# Shaping a minibinder against a Klebsiella ParE-like toxin domain

The starting design is an 83-residue minibinder with a short strand and three helices. It sits mainly against a helix of its target, a ParE-like toxin domain-containing protein from Klebsiella.

Target sequence: MTHSRGEPKLSGFRIPRDVWIRAVAKLSEFMRGKKNYSRLTANGYLVIRMGNRWRILSKDNGNSWSIYTAERYSKEWKK

Starting design: QPAYALVSYSGFGRLMRITFRMFNALLARVSDRTVQRVEDELVRIIREYDRQNPPPEEEDDPAVEELAARAAAIRDRVLREAQ

Computed backbone of the complex, before any changes:
């Protein structure tokens, strides 16, 4: 299962399983065309917020996504 | 994939794919409020299971079949009720 036909790749480091499920729900909405993301003007990356503590970031226009805490995200989005 | 990420391809990846397909099917057929209730119920079930059965890192998770079955049952119930 190294690839998903029509399913985006999702990764994360030491992320609770319930947070993964919520991220999958957000990506399902995204794939159906919902504008549940913001696009960063500095680099064109996409970000989806999951409450106050979690962010999902895509550096490749929605093809793959990584889950971060808001704290880790604040350091990652500029890279 | 990130060099420092711990991502399971075996059991967890299968659960993620099943969950993604479930939400995709639900979003096409029921209200956003109903989808949110399903998400919350699944999260609650997984939190409780993981609290009692801390998942192993980087290995197959024997609970995946049970959690996948619970997710499928929720999907089937919600879709029946929406008819």
């Amino acid at each position: 299962m190294t690839h998903s036909r029509g399913e985006p790749k999702l990764s994360g480091f030491r992320i609770p399983r319930d947070v993964w499920i919520r991220a999958v729900a957000k990506l399902s909405e995204f794939m159906r065309g919902k504008k549940n993301y913001s696009r960063l003007t500095a680099n064109g990356y996409l970000v989806i917020r999951m409450g106050n503590r979690w962010r999902i970031l895509s550096k490749d226009n929605g093809n793959s996504w990584s889950i971060y805490t808001a704290e880790r995200y604040s350091k990652e989005w500029k890279k | 994939q990130p060099a420092y990420a711990l991502v399971s391809y075996s059991g967890f990846g299968r659960l993620m794919r099943i969950t993604f397909r479930m939400f995709n099917a639900l979003l096409a057929r029921v209200s956003d409020r109903t989808v949110q209730r399903v998400e919350d119920e699944l999260v609650r079930i997984i939190r409780e299971y993981d609290r009692q059965n801390p998942p192993p890192e980087e290995e197959d998770d024997p609970a995946v079949e049970e959690l996948a079955a619970r997710a499928a049952a929720i999907r089937d119930r919600v879709l029946r009720e929406a008819q």

The binder's first helix lays Met16, Phe20 and Phe23 across a largely hydrophobic target surface that includes Trp20, Ile21 and Val24. Its second helix also covers the target's Ile21 and forms salt bridges with the target's Arg17, Asp18 and Arg22, while its third reaches that same Arg17. Every structure and outcome described here is computed rather than measured.

## E39Q

Glu39, in the binder's second helix, rests against the target's Arg22 and Ala25 and forms a salt bridge with the arginine. What impact does E39Q have on predicted binding strength?

It decreases, so the start remains the working design. Gln39 touches the same residues, but the salt bridge is gone, the pose shifts, and the binder's Phe12 leaves the target's Trp20. Glutamine is about as large as glutamate but neutral, which suggests that the charge matters here.

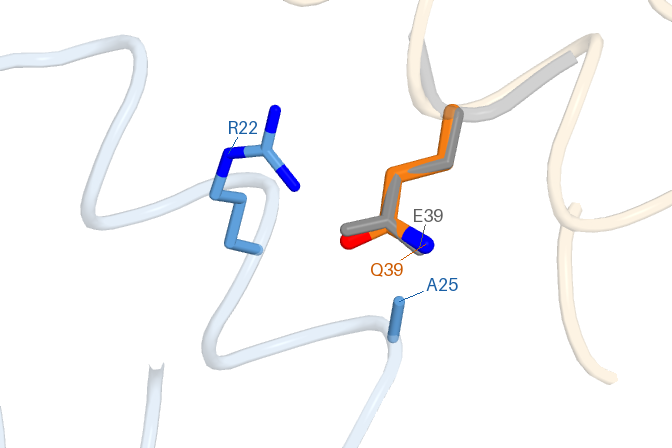
E39Q beside the target's Arg22 and Ala25, with the old side chain in gray, the new one in orange and target residues in blue. Only one of the repeated predictions is pictured each time, with dashes for its possible hydrogen bonds; the text goes by what most predictions agree on, which may be fewer bonds.

## P62A

Pro62 lies early in the binder's third helix and makes no lasting contact with the target. Is the P62A variant predicted to be a stronger binder than the working design?

Yes, far stronger, and the swap is carried forward. Ala62 makes no lasting contact either, but the binder settles differently. Its Ala5 gains a backbone hydrogen bond with the target's Arg17, and its Leu6 meets the target's Arg14 and Pro16, while its Phe12 and Thr19 give up contacts. Proline restricts the backbone and lacks an amide hydrogen, so alanine may let the helix relax into a better overall fit.

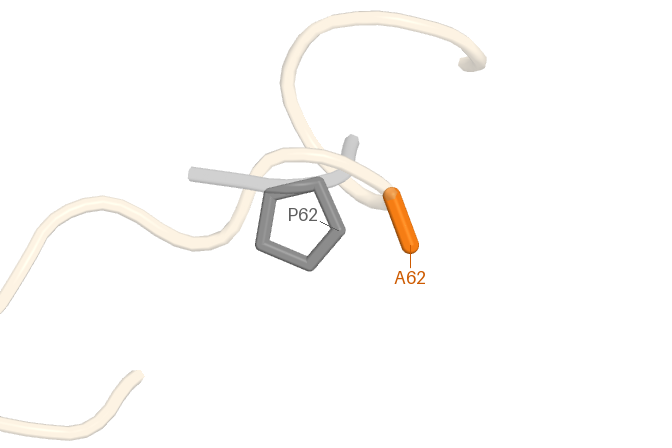
P62A, with no target residue near enough to be drawn.

## A71F

Ala71, further along the binder's third helix, has no consistent contact with the target. Does A71F weaken predicted binding?

No, it strengthens it, and Phe71 joins Ala62 in the working design. The ring reaches the target's Ile21, which also gains the binder's Val43 as a neighbor, while the binder's Thr19 moves from there to the target's Val24. The larger side chain probably fills hydrophobic space that alanine leaves empty.

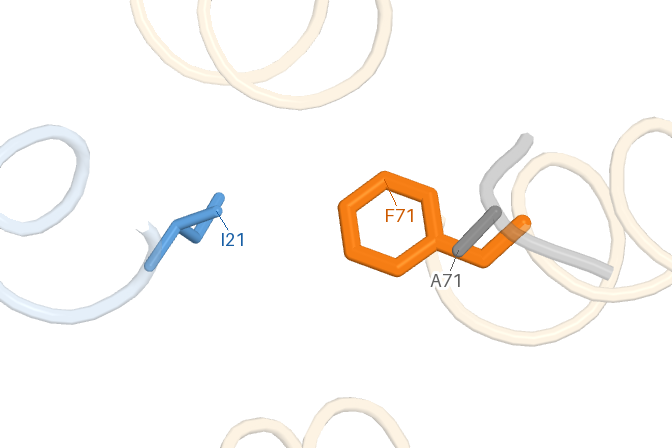
A71F and the target's Ile21.

## Q36S

Gln36, in the binder's second helix, only grazes the target's Arg22. Hypothetically, would Q36S make this design worse at binding the target or better?

Neither, according to the prediction, and Gln36 stays. Serine loses the faint contact, and the binder's Leu6 picks up the target's Ile15. The glutamine seems to contribute little.

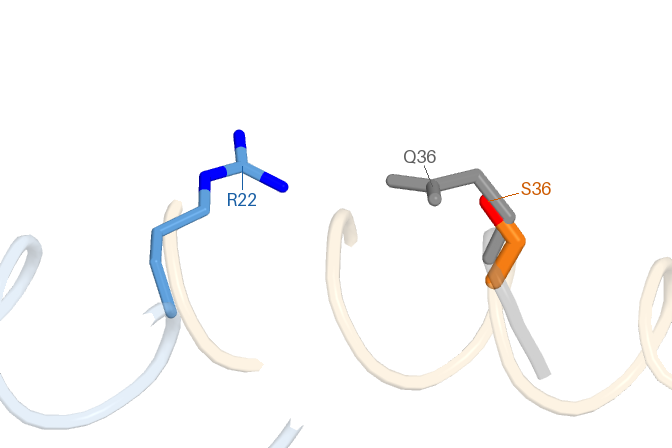
Q36S and the target's Arg22.

## I46M

Ile46, in the binder's second helix, lies against the target's Arg17, Asp18 and Ile21. Is it true or false that I46M would boost the modelled affinity?

False; it stays level, and the working design keeps Ile46. Methionine touches the same residues, so either hydrophobic side chain appears able to fill this space.

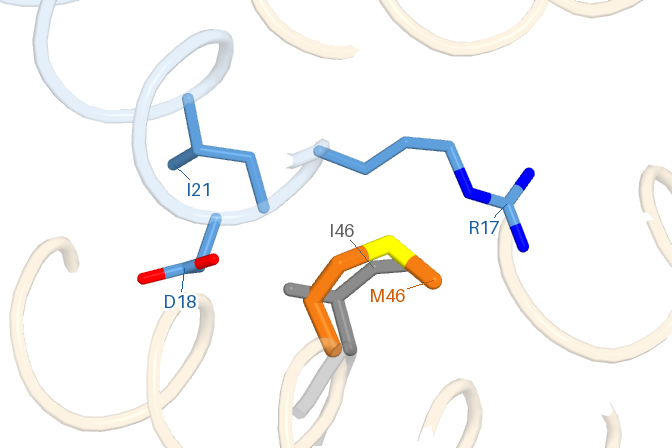
I46M among the target's Arg17, Asp18 and Ile21.

## L27K

The binder's Leu27, in its first helix, leans on a polar patch formed by the target's Ser28, Glu29 and Arg32. How does L27K affect computed binding strength?

It is unaffected, and the swap is set aside. Lys27 keeps those contacts and adds a salt bridge with Glu29, while the binder's Asn24 gains a hydrogen bond to Ser28. These pairings may only repay the cost of drawing polar groups out of water.

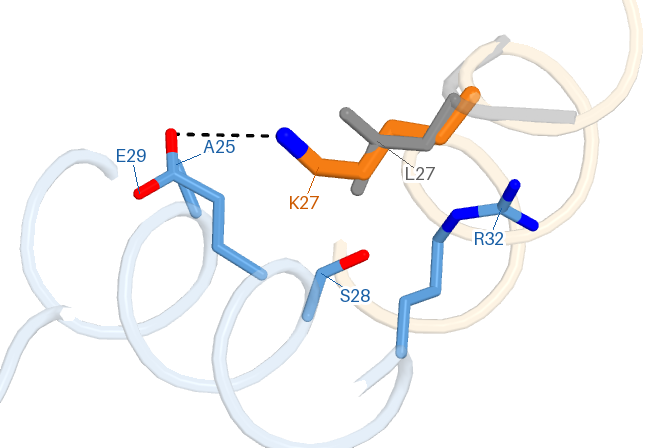
L27K with the target's Ala25, Ser28, Glu29 and Arg32.

## V43E

Val43, in the binder's second helix, nestles among the target's Asp18, Ile21 and Arg22. Is the V43E variant expected to bind more strongly than the working design?

No, more weakly, so Val43 stays. Glu43 keeps the same neighbors and forms a salt bridge with Arg22, but the binder's Phe23 loses the target's Val24. A negative charge beside hydrophobic Ile21 and acidic Asp18 probably costs more than the bridge returns.

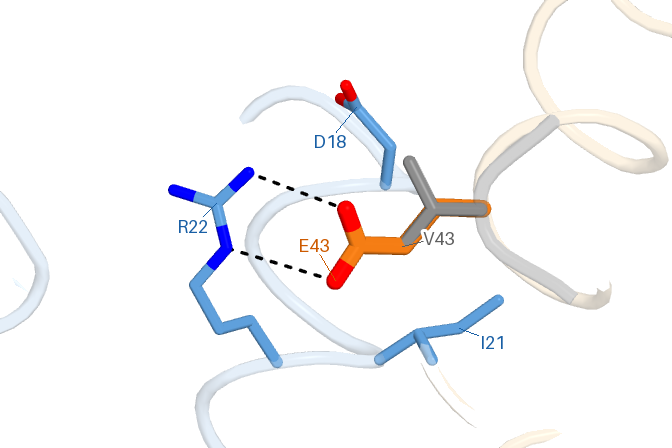
V43E among the target's Asp18, Ile21 and Arg22.

## L15E

Leu15, in the binder's first helix, just brushes the target's Arg17. Does L15E weaken binding in the model?

Yes, it does, by a wide margin, and the swap is dropped. Glu15 forms a salt bridge with that arginine, while the binder's Met16 loses the target's Ile21. The contacts alone hardly explain so large a fall; leucine may help hold the binder's own fold together.

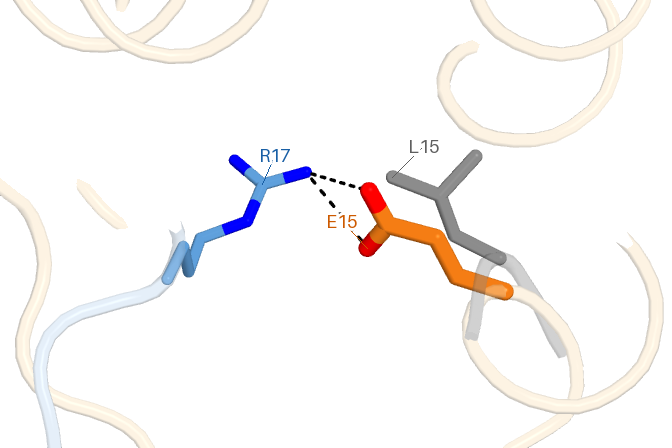
L15E and the target's Arg17.

## G11V

Gly11, in the loop after the binder's strand, lightly touches the target's Leu10 and Ser11. Would G11V make predicted binding worse or better?

Neither, and Gly11 remains. Val11 finds no regular partner. The binder's Val7 loses backbone hydrogen bonds with the target's Arg14 and Ile15, and the binder's Leu6 comes away from Arg14. Why these losses carry no clear penalty is not evident from the contacts.

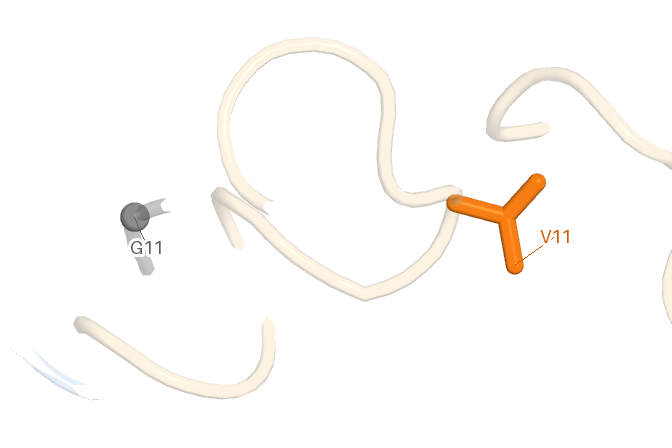
G11V, with the old binder laid onto the new pose and no target residue close enough to be drawn.

## R47Y

Arg47, in the binder's second helix, forms a salt bridge with the target's Asp18 but also lies near the like charge of the target's Arg22. True or false: would R47Y raise the predicted affinity?

False; it holds level, and Arg47 stays. Tyr47 still rests on Asp18, while the target's Ile21 loses the binder's Leu42 and Ile46 and gains its Thr19. Removing an attraction and a repulsion together may roughly cancel out.

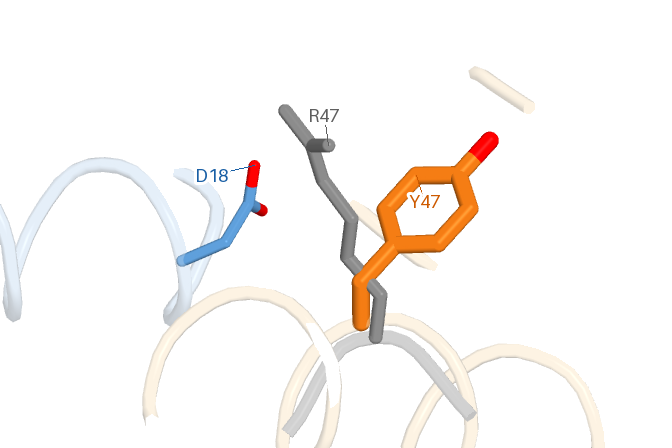
R47Y and the target's Asp18.

## D32P

Asp32, early in the binder's second helix, makes only glancing contact with the target's Lys34. What does D32P do to modelled binding strength?

It leaves it about the same, so the working design is unchanged. Pro32 has no stable contact with the target. Proline is often tolerated at the start of a helix, and the lost contact is probably too faint to matter.

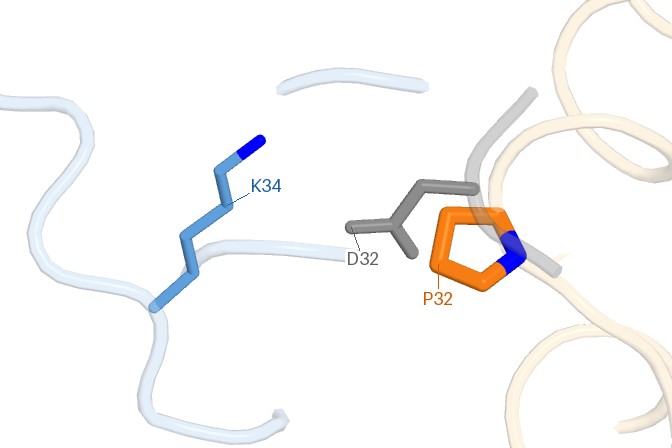
D32P and the target's Lys34.

## G11I

Back in the binder's loop, Gly11 skims the target's Leu10 and Ser11. Is the G11I variant computed to be a stronger binder than the working design?

No, equivalent, and it is not adopted. Ile11 grazes the target's Leu10 and Trp20. The binder's Val7 again loses its backbone bonds to the target's Arg14 and Ile15, along with its contact with the target's Arg17. Both branched residues seem to disturb the neighboring strand, with little net effect.

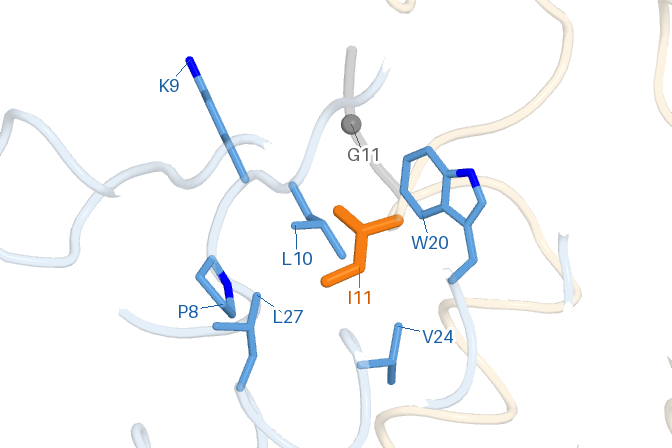
G11I, with the old binder laid onto the new pose, beside target residues including Leu10, Trp20 and Val24.

## L67E

Leu67, in the binder's third helix, is just within reach of the target's Arg17. Is L67E predicted to weaken binding?

Yes, severely, so Leu67 stays. Glu67 forms a salt bridge with the arginine, and the pose changes. The binder's Phe12 gains the target's Arg17 and Trp20, but the binder's Leu6 leaves the target's Arg14, and Val7 beside it loses its backbone bonds to the target. The swaps at position 11 lose those bonds without clear harm, so a likelier cause is a charge placed where leucine supports the binder's packing.

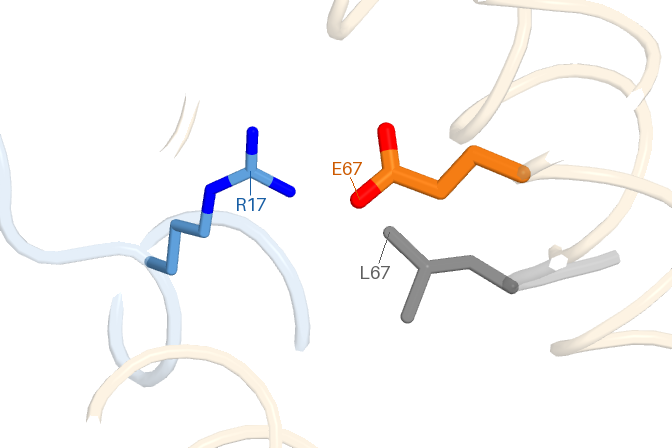
L67E and the target's Arg17, with the old binder laid onto the new pose.

## L27Y

The binder's Leu27 still lies along the target's Ser28, Glu29 and Arg32. Hypothetically, would L27Y make for a worse binder or a better one?

Neither is predicted, and leucine is retained. Tyr27 keeps those neighbors, adding a hydrogen bond to Glu29 and a backbone hydrogen bond with Arg32, and the binder's Asn24 bonds to Ser28. As with lysine, the new bonds may simply replace bonds to water.

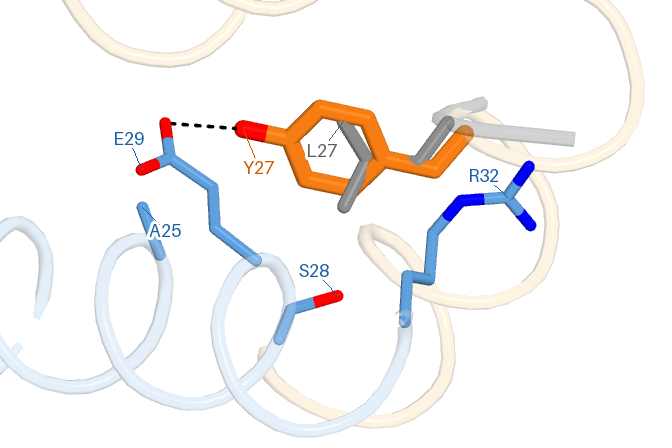
L27Y with the target's Ala25, Ser28, Glu29 and Arg32.

## F23L

Phe23, in the binder's first helix, covers the target's Ile21, Val24 and Ala25. Is it true or false that F23L would boost the computed affinity?

False; it stays level, and Phe23 remains. Leu23 reaches only Ala25. Other binder residues also cover Ile21 and Val24, which may be why a smaller hydrophobic side chain suffices.

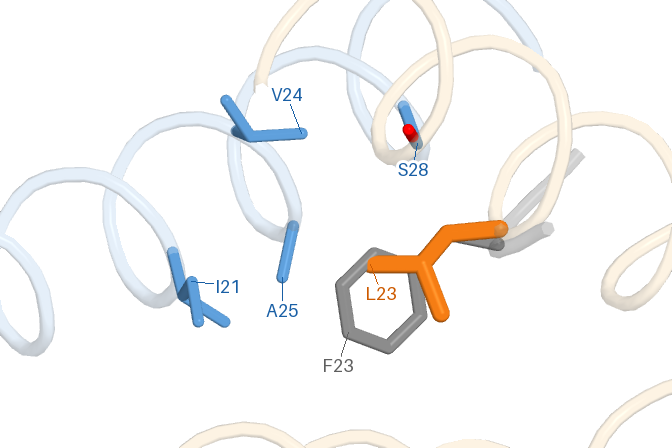
F23L with the target's Ile21, Val24, Ala25 and Ser28.

## L27Q

The binder's Leu27 offers no side-chain hydrogen bonds to its target neighbors Ser28, Glu29 and Arg32. What impact does L27Q have on expected binding strength?

It is unaffected, and the working design stands. Gln27 keeps those contacts and hydrogen bonds to the target's Ser28 and to the target backbone at Ala25 and Glu29. The patch appears to accept quite different side chains without rewarding extra polar bonds.

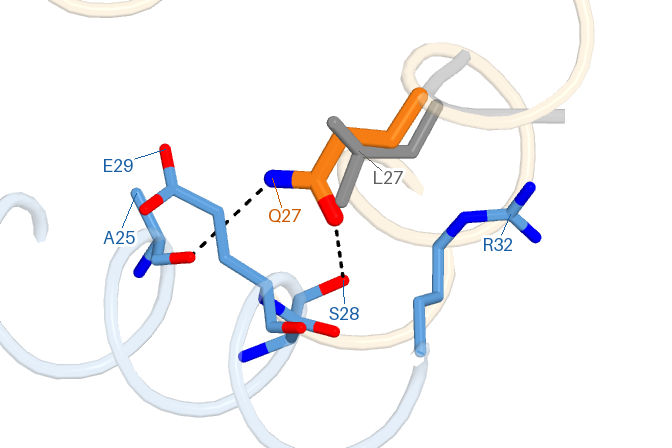
L27Q with the target's Ala25, Ser28, Glu29 and Arg32.

## What this target wants from a binder

The best design overall carries P62A and A71F. It is predicted to bind far better than the start, and its interface is modelled with confidence.

Final design: QPAYALVSYSGFGRLMRITFRMFNALLARVSDRTVQRVEDELVRIIREYDRQNPPPEEEDDAAVEELAARFAAIRDRVLREAQ

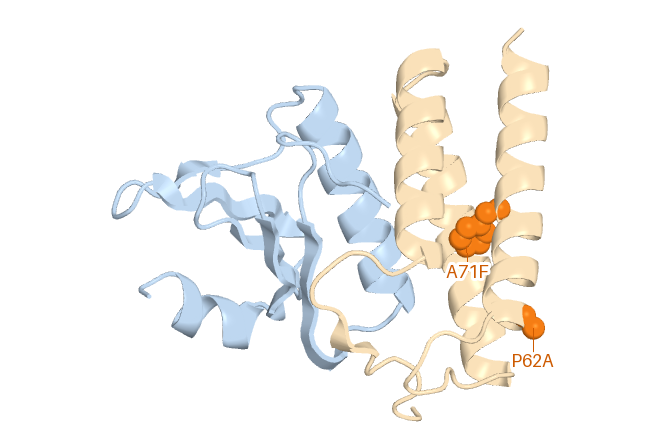
The whole final complex, with the target in pale blue, the binder in pale orange and the side chains changed by P62A and A71F as orange spheres.

The predictions favor hydrophobic cover around the target's Ile21 and Val24, supplied by the binder's Met16, Phe20, Phe23, Leu42, Val43, Ile46 and Phe71. Phenylalanine does better than alanine at position 71, while leucine at 23 and methionine at 46 are tolerated. Away from the interface, alanine is strongly preferred to proline at 62.

Around this core, the favored design pairs its Glu39 and Asp40 with the target's Arg22, its Asp50 with the target's Arg17, and its own Arg17 with the target's Glu7. Of these, only position 39 is tested, and there the acid beats the amide. The binder's Val7 and Tyr9 add backbone bonds to the target's strand, though those from Val7 appear dispensable. Binder positions 11, 27, 32, 36 and 47 accept the alternatives tried without clear gain.

The predictions disfavor trading the binder's hydrophobic Leu15, Val43 or Leu67 for glutamate. Each such swap gains a salt bridge to a target arginine yet lowers computed binding, so these positions appear best kept nonpolar.